Side-chain changes in a minibinder modelled against a bacterial PAS domain

The target was a PAS domain-containing protein from Alphaproteobacteria, and the sequence studied may represent just one of its domains. The site comprised an exposed β-strand with its neighbouring helices and loops, and the binder was an 80-residue miniprotein. All structures and binding outcomes described here were computed, not measured.

Target sequence: MTLPPLLTPDLTKDLKAALEYWRAMGGEDLACSWKQFDLFKIPLHLIPTTMVIDMHPDMNDNVYRFWGTMMTHIHGCDMTGKSPYDLKPKDFAQILRESHTNNMESRTWASNIYTFTRHSGVEHRQCNLRLPLSDDGKGIHQFVVIVDLALADPNDRSELLTAVSGYHF

Starting binder sequence: MSEEVKKKIKELLEKNKDDIPVYLIDKDGNSKKLDEKDKEKVIKKIDKYIDKGFALIISFIDGKPKQLILLYEDDSFKFD

Structure prediction before any mutation:
């Protein structure tokens, strides 16, 4: 399997399609609410690795509104209704919280590229996309986080893949 | 990781090092935000950290790099 050199700002084809859908809904202007955002408009195979976070003024109240079924498989638990800041490891939850704060200020899309090499020399990569939604055009009320595992080894069961997948920036 | 990809990662990090925080997360989950002196050392030798099994997480907002996280891979994470 040949892995493309995917750094910045290159999204996977499927994540780019999701970004363009969000833009068509007025996402850059915070004109897309959760009620208007249709998960079935993103590439359907991404839905199992999608999460939606309800964002509140007190970030301790933030919870997963939607937790994709594959994320349950990867993490061993369903985080629906639970805080993103309860994800392990604990010190990383603080970094994630800071990332969410910065993204609340930026008011636009964010992405992450994960890459690592196992001792066998096999390279694993994944990419995700975080899209703000707004109910009123003023505050951010959800983040939609879409993970594309197309660059990851589908047979990988490493704890490192599980850990990096838990960092849903 | 190919030498071409490592070179591109190093170039990206060197170009943006003044503007991004760098975090190191060890195998026990403890984090450390690197001061400027340690950040410079790590970025200069990023290829060596990759070869030691650190995972890289590069975060972007609107396509601009905003942080780097290095996560150390424990040998116990190996698959078959």
């Amino acid at each position: 399997m040949t892995l493309p050199p995917l750094l910045t700002p290159d999204l996977t084809k499927d994540l780019k399609a999701a970004l363009e859908y969000w833009r068509a809904m007025g996402g850059e202007d915070l004109a897309c609410s959760w009620k208007q955002f249709d998960l079935f408009k993103i590439p359907l195979h991404l839905i199992p690795t999608t999460m939606v976070i309800d964002m509140h003024p007190d970030m301790n109240d933030n919870v997963y509104r939607f937790w994709g079924t594959m994320m349950t498989h990867i993490h061993g638990c369903d985080m629906t209704g639970k805080s993103p800041y309860d994800l392990k490891p604990k010190d990383f939850a603080q970094i994630l919280r800071e990332s969410h704060t910065n993204n609340m200020e930026s008011r636009t899309w964010a992405s992450n590229i994960y890459t690592f090499t196992r001792h066998s020399g096999v390279e694993h990569r994944q990419c995700n996309l975080r899209l703000p939604l707004s109910d009123d055009g003023k505050g951010i009320h959800q983040f939609v986080v879409i993970v594309d595992l197309a660059l990851a080894d589908p047979n990988d069961r490493s704890e490192l893949l599980t850990a990096v997948s838990g960092y849903h920036f | 990781m190919s030498e071409e990809v490592k070179k591109k990662i190093k170039e990206l990090l060197e170009k943006n090092k003044d503007d991004i925080p760098v975090y190191l997360i060890d195998k026990d989950g403890n984090s450390k935000k690197l001061d400027e002196k340690d950040k410079e050392k790590v970025i200069k030798k990023i290829d060596k950290y990759i070869d030691k099994g650190f995972a890289l997480i590069i975060s972007f907002i609107d396509g601009k790099p905003k942080q780097l996280i290095l996560l150390y891979e424990d040998d116990s994470f190996k698959f078959d």

In the starting model, the binder's third strand paired with the target's, Leu56, Ile58 and Phe60 forming backbone hydrogen bonds with target Thr115, Ile113 and Ser111 respectively. Each mutant was made from, and compared with, the best design so far, called the reference. Changed residues are always the binder's, and their contact partners the target's.

In the model, V5L, I58V, F60K and I61K together appeared to leave the binder far worse at binding. No reliable pose emerged. Phe60 had packed against target Thr8, Ser111 and Ile113, and Ile61 against Asn102 and Ser106. Two charged lysines plausibly suited these packing roles poorly, although neither was tested alone.

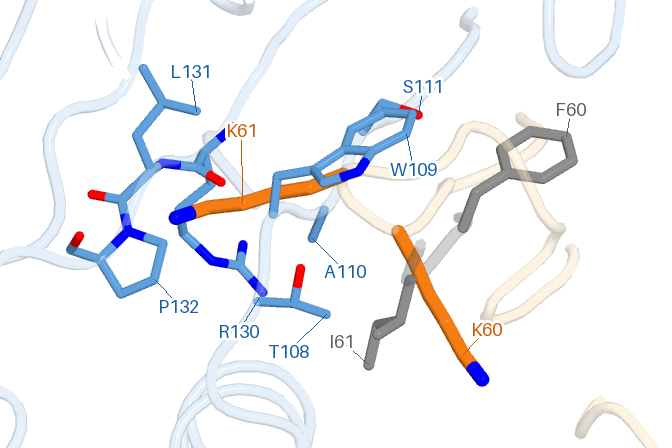
I61K and F60K laid onto the reference pose near target Trp109, Ala110 and Ser111, with old side chains gray, new ones orange and target residues blue. These views use one predicted model apiece and draw its polar contacts as dashes; the text counts only contacts that most of the models share.

Carrying N30K, I57L, F60K and K78F, the binder was predicted to be severely impaired. It again lacked a dependable pose. Asn30 and Lys78 had only grazed the target, whereas Ile57 had packed against target Tyr114, Tyr167 and Phe169. Suspicion therefore fell on positions 57 and 60.

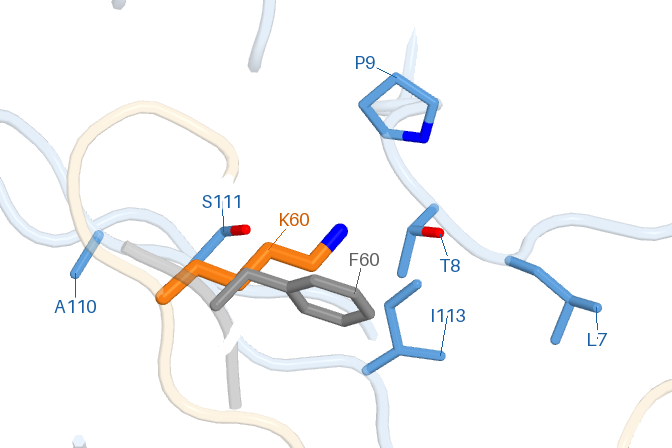
F60K laid onto the reference pose beside target Thr8, Ser111 and Ile113.

The L56F, D80R mutant underperformed the reference in predicted binding. Leu56 had contributed backbone pairing with target Thr115, and Asp80 had scarcely reached Arg118. An arginine near Arg118 might be repelled, but the mutant's placement was too uncertain to establish a cause.

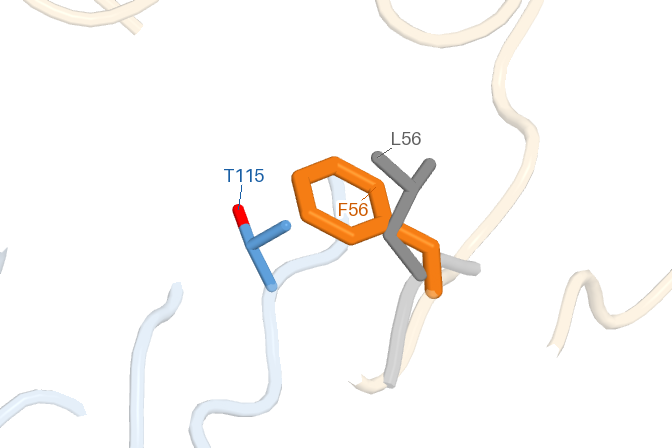
L56F beside target Thr115.

With D62E and F77M, the modelled binder appeared better at binding. Glu62 kept the backbone pairing with target Trp109, exchanged a further hydrogen bond to Trp109 for one to Thr108, and packed against both. Its extra methylene may have improved the fit, though it remained near the like-charged target Glu28. Met77 brushed His119, where Phe77 had had no steady partner. Both changes were carried into the new reference.

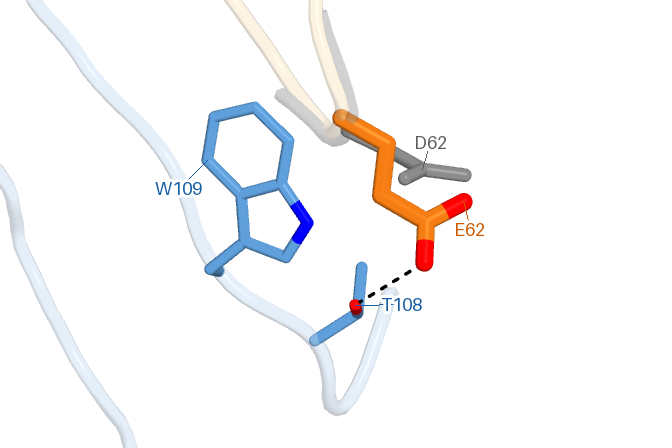
D62E beside target Thr108 and Trp109.

Bearing F54L, A55R, L56I and I57F, the binder was greatly weakened in predicted binding. It could not be placed with confidence. Ala55 had rested on target Phe116 and Ile57 on Tyr114. A long, charged arginine in place of alanine may have crowded this aromatic surface, but four consecutive changes in the pairing strand left the cause open.

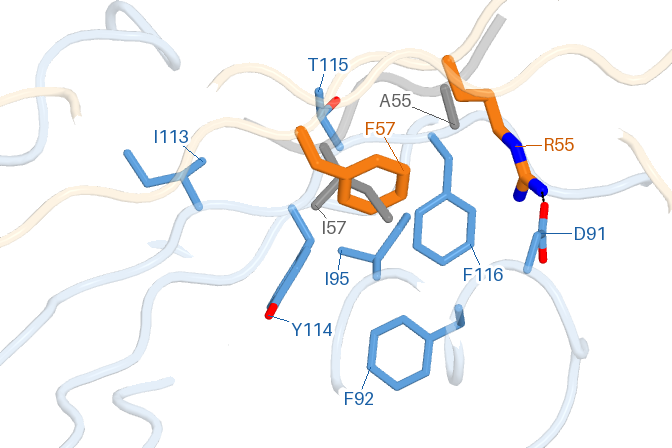
I57F and A55R near target Ile95, Tyr114 and Phe116.

The computed binding of the S31R, G63H mutant fell short of the reference. Arg31 traded serine's hydrogen bonds with target Asp91 for a salt bridge to Glu98 and packing on Ile95. His63 bonded to Asp10 and packed on Trp109, both of which glycine had hardly reached. However, the pose shifted and binder Tyr23 left target Ile95, so the added contacts may have come at the expense of overall fit.

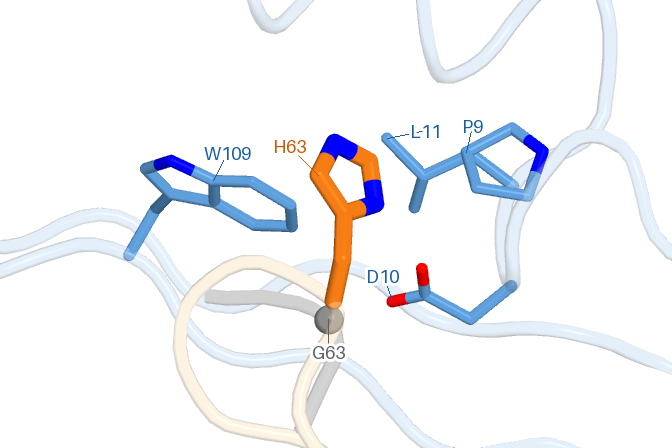
G63H beside target Asp10 and Trp109.

P21K, I57Y, I69Q and L71I appeared to make the modelled binder far better at binding. The pose shifted, and where Ile57 had packed only on target Tyr114, Tyr57 also reached Ile95 and Asn112 and hydrogen-bonded to Arg130. Gln69 kept contact with Ile95, adding a bond to its backbone and packing on Glu98. Ile71 lay on Asp91 and Ile95 instead of Phe92, while Lys21 newly grazed Glu105. Elsewhere, binder Ile25 gained target Asp91 and Gln94, and binder Ser31 bonded to Glu98.

Tyrosine and glutamine can each pack and hydrogen-bond, which probably suited this partly polar surface between the target's helix and strand. No change could be credited alone, and all four passed into the new reference.

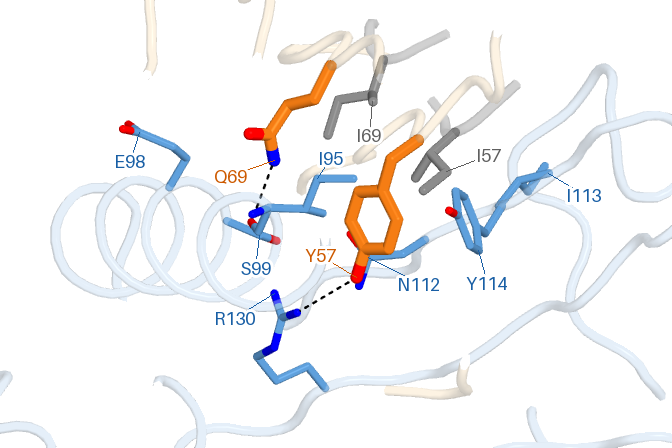
I57Y and I69Q among target Ile95, Glu98, Asn112, Tyr114 and Arg130.

With Y57V, S59K, Q67A and Q69I, predicted binding was heavily impaired. Val57 retained only target Tyr114, Ala67 lost glutamine's hold on Glu98 and Asn102, and Ile69 merely skimmed Ile95. Lys59 kept serine's hydrogen bond to Asn112 but lost that to Ser99 and brought positive charge near Arg130. The pose moved, consistent with these polar side chains having anchored it.

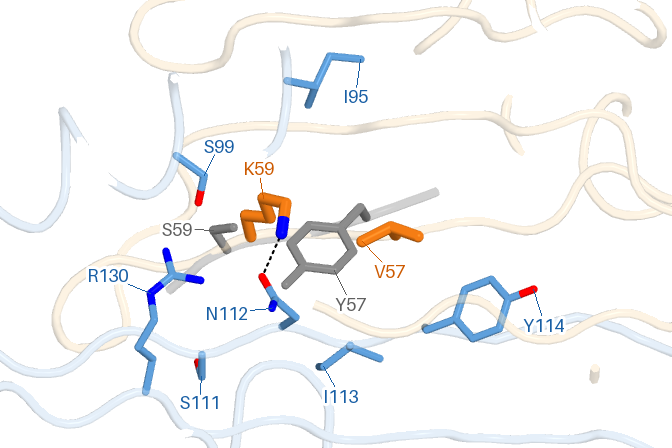
Y57V and S59K among target Ser99, Asn112, Tyr114 and Arg130.

The mutant combining I25R, D28N, F60H and E73D was predicted to bind far less well than the reference. Arg25 formed a salt bridge with target Asp91 but gave up Gln94 and Ile95. His60 kept Ile113 and bonded to the Leu7 backbone, yet no longer packed on Thr8, Pro9 or Ser111. Asp73 lost Phe116, and Asn28 a faint contact with Lys90. The new polar contacts apparently did not repay the lost packing.

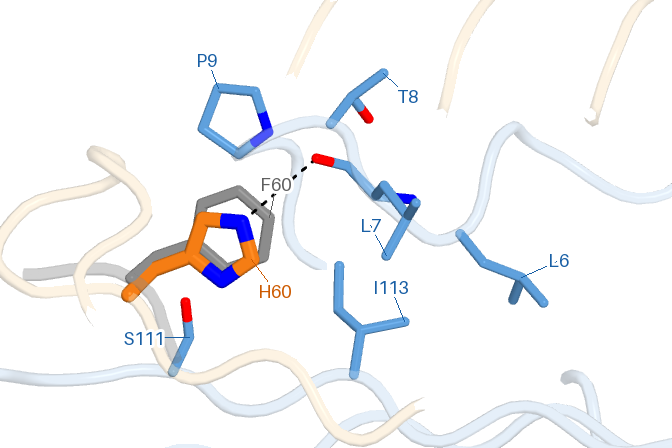
F60H near target Leu7, Thr8, Pro9 and Ile113.

In the model, I25L, F60S, E73P and D75S left binding much poorer. Ser60 preserved the backbone pairing with target Ser111 but none of the ring's packing, suggesting that pairing alone was insufficient. Leu25 lost Asp91, Pro73 lost Phe116, and Ser75 lost aspartate's contacts with Arg118 and His119. The pose also shifted.

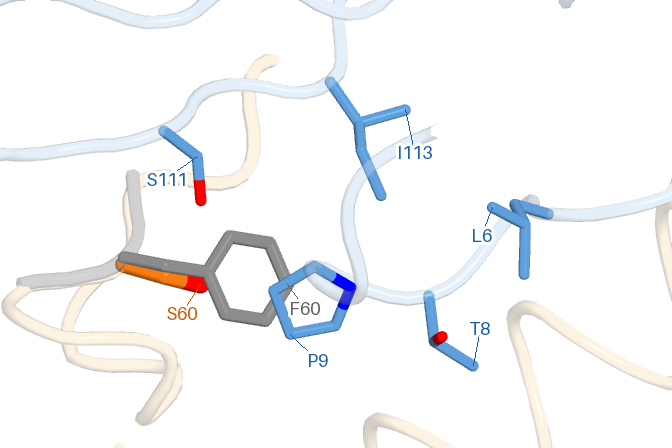
F60S near target Thr8, Pro9, Ser111 and Ile113.

Carrying Y23D, F60Y, E62D and D80A, the binder was impaired in computed binding. Tyr60 preserved the ring's packing except on target Pro9. Asp23, however, replaced packing on Glu98 with a potentially repulsive charge, Asp62 lost Thr108, and Ala80 exchanged a hydrogen bond to Asn128 for contact with Trp67. The bonds from binder Tyr57 to target Arg130 and from Gln69 to Ile95 also disappeared.

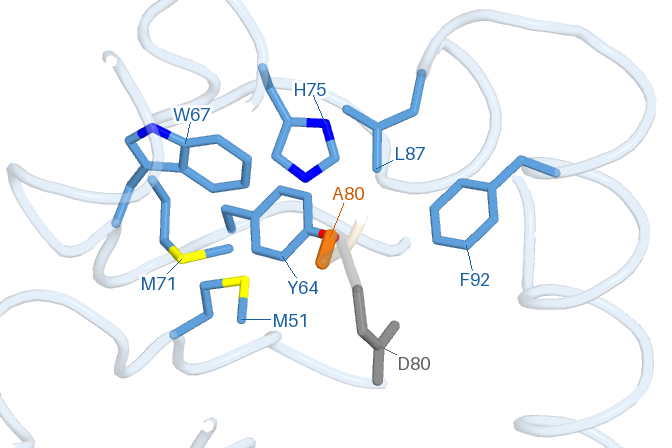
D80A near target Trp67, Met71 and His75.

The Y57F, Q69K mutant trailed the reference by a wide margin in predicted binding. Phe57 still packed on target Asn112 and Tyr114, but it left Ile95 and had no hydroxyl to offer Arg130. Lys69 lost glutamine's backbone bond and only brushed Ile95. This supported the importance of the two positions together, without separating them.

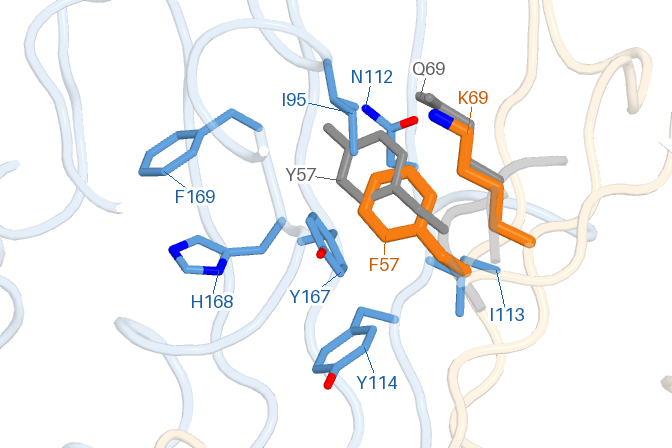
Y57F and Q69K near target Ile95, Asn112 and Tyr114.

K8I and S31H appeared to leave the modelled binder far worse at binding. Ile8 added target Pro4 to the existing contact with Leu7, and His31 bonded to Gln94 where serine had bonded to Glu98. The pose shifted, and binder Tyr57 and Gln69 both lost their hydrogen bonds. As with arginine, a larger residue at position 31 may have displaced the binder.

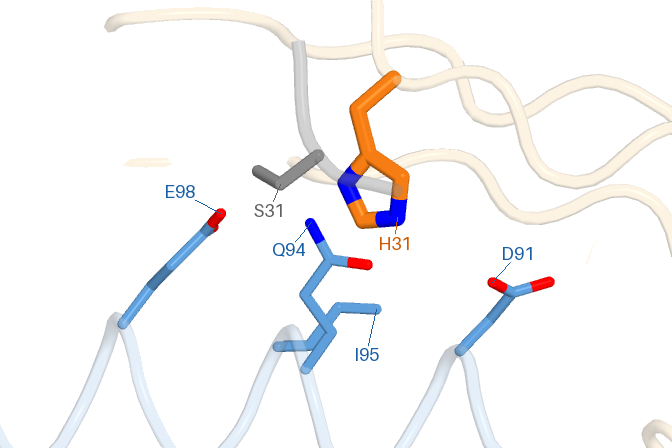
S31H near target Gln94 and Glu98.

With F60P and E73V, the binder was sharply impaired in predicted binding. No trustworthy pose was found. Proline lacks both the aromatic ring and the backbone amide hydrogen, so it probably disrupted pairing with target Ser111 as well as packing. Glu73, also replaced, had rested on Phe116.

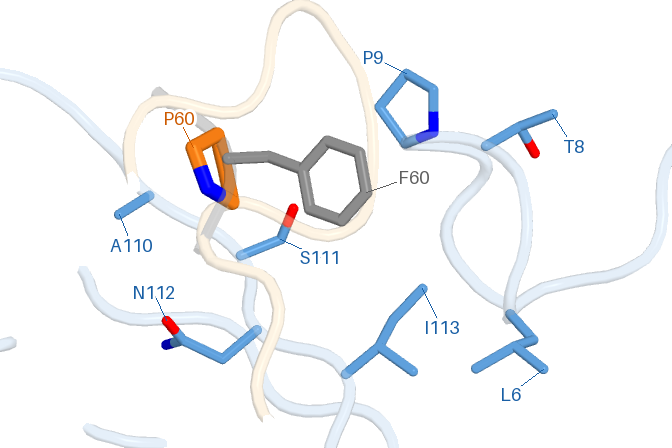
F60P laid onto the reference pose near target Thr8, Ser111 and Ile113.

The mutant bearing L56F, S76D, M77F and K78I underperformed the reference in modelled binding. Phe56 kept its pairing with target Thr115 and added packing there. Position 76 still had no steady partner, and positions 77 and 78 lost their faint contacts. In the shifted pose, binder Met1, Ala55 and Glu73 lost contacts with target Thr117, Tyr114 and Phe116 respectively, perhaps outweighing the gain.

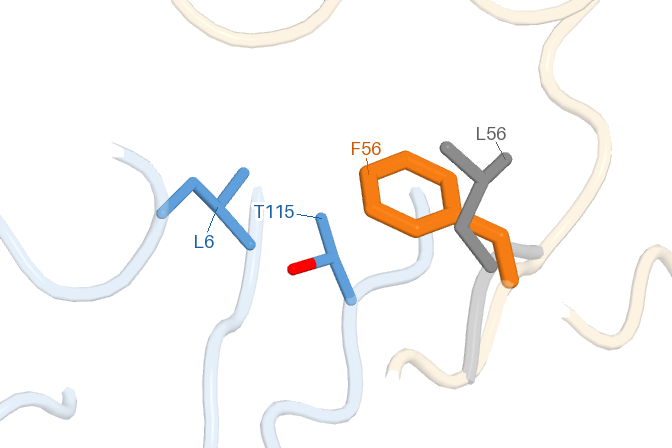
L56F near target Leu6 and Thr115.

In the model, I9V, L12T, D28N and K78R left binding about as it was, and they were not retained. Where Lys78 had made only glancing contacts, Arg78 formed a salt bridge with target Asp91, bonded to Tyr114 and Gln126, and packed on Pro89 and Phe92. Val9 lost Leu6, while positions 12 and 28 remained marginal. The contacts did not explain the absence of a gain.

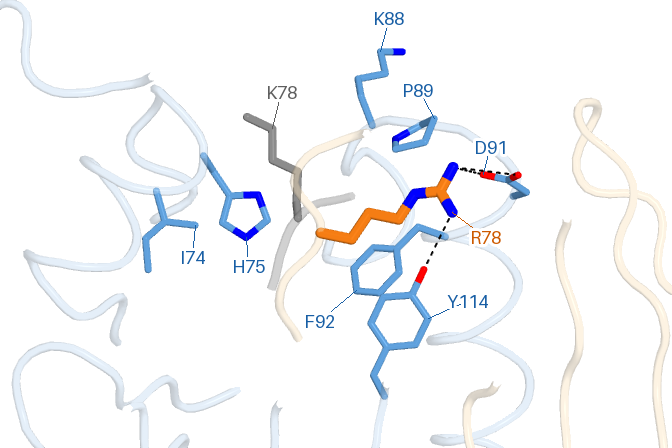
K78R among target Pro89, Asp91, Phe92 and Tyr114.

Carrying L12F and F79Y, the binder was predicted to be greatly impaired. Phe12 packed on target Leu7, which leucine had only grazed. Phe79 had nestled among Ile74, His124, Gln126 and Leu149, with a backbone bond to His75, but Tyr79 retained only Ile74. The added hydroxyl may not have fitted this pocket. Binder Tyr57 and Gln69 again lost their hydrogen bonds.

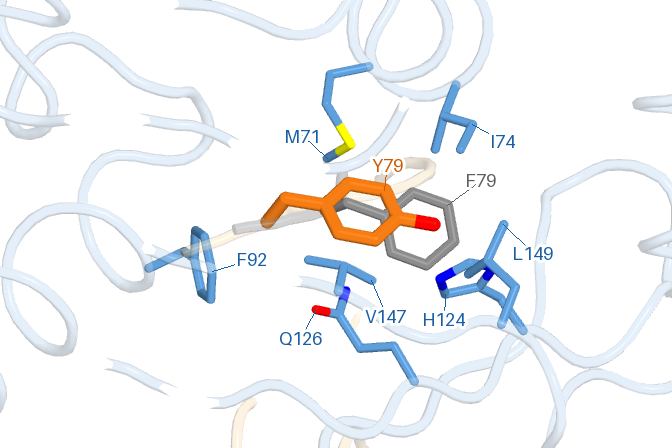
F79Y near target Ile74, His124, Gln126 and Leu149.

The Y23E, E73Y mutant's predicted binding fell below the reference. Glu23 replaced tyrosine's packing on target Glu98 with a like charge, as aspartate had, and binder Ser31 lost its bond to that residue. Tyr73 found no steady partner in place of Phe116.

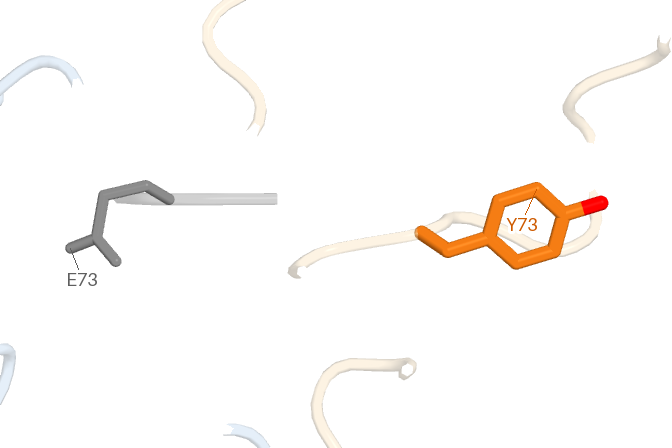
E73Y, with the reference binder laid onto the mutant's pose and no target residue near enough to be drawn.

The best design overall carried P21K, I57Y, D62E, I69Q, L71I and F77M. It was predicted to bind far better than the starting design, through a confidently modelled interface.

Final binder sequence: MSEEVKKKIKELLEKNKDDIKVYLIDKDGNSKKLDEKDKEKVIKKIDKYIDKGFALYISFIEGKPKQLQLIYEDDSMKFD

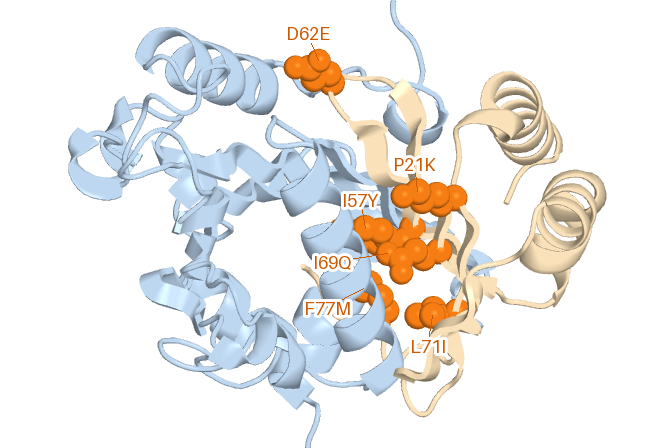
The final complex, with the target pale blue, the binder pale orange and side chains differing from the start as orange spheres.

Because changes were always tested in groups, the preferences at single positions remained inferences. The predictions favored an unbroken binder strand pairing through positions 56, 58, 60 and 62 with target Thr115, Ile113, Ser111 and Trp109, with phenylalanine at 60 covering Thr8, Pro9 and Ile113 and glutamate at 62 reaching Thr108. Between the target's helix and strand, they favored side chains able to both pack and hydrogen-bond, notably binder Tyr57 towards Arg130 and Gln69 towards Ile95, supported by Gln67. They also favored small serines at 31 and 59, isoleucines at 25 and 71 against target Ile95, and phenylalanine at 79 in the pocket by Ile74 and Leu149.

The models disfavored mutants with small, charged or proline residues at 60, acids at 23 facing target Glu98, lysine at 59 near Arg130, or added bulk at 31, 56 and 79. New salt bridges brought no predicted advantage in the mutants that formed them, whereas loss of the hydrogen bonds from binder Tyr57 and Gln69 repeatedly accompanied weaker predicted binding.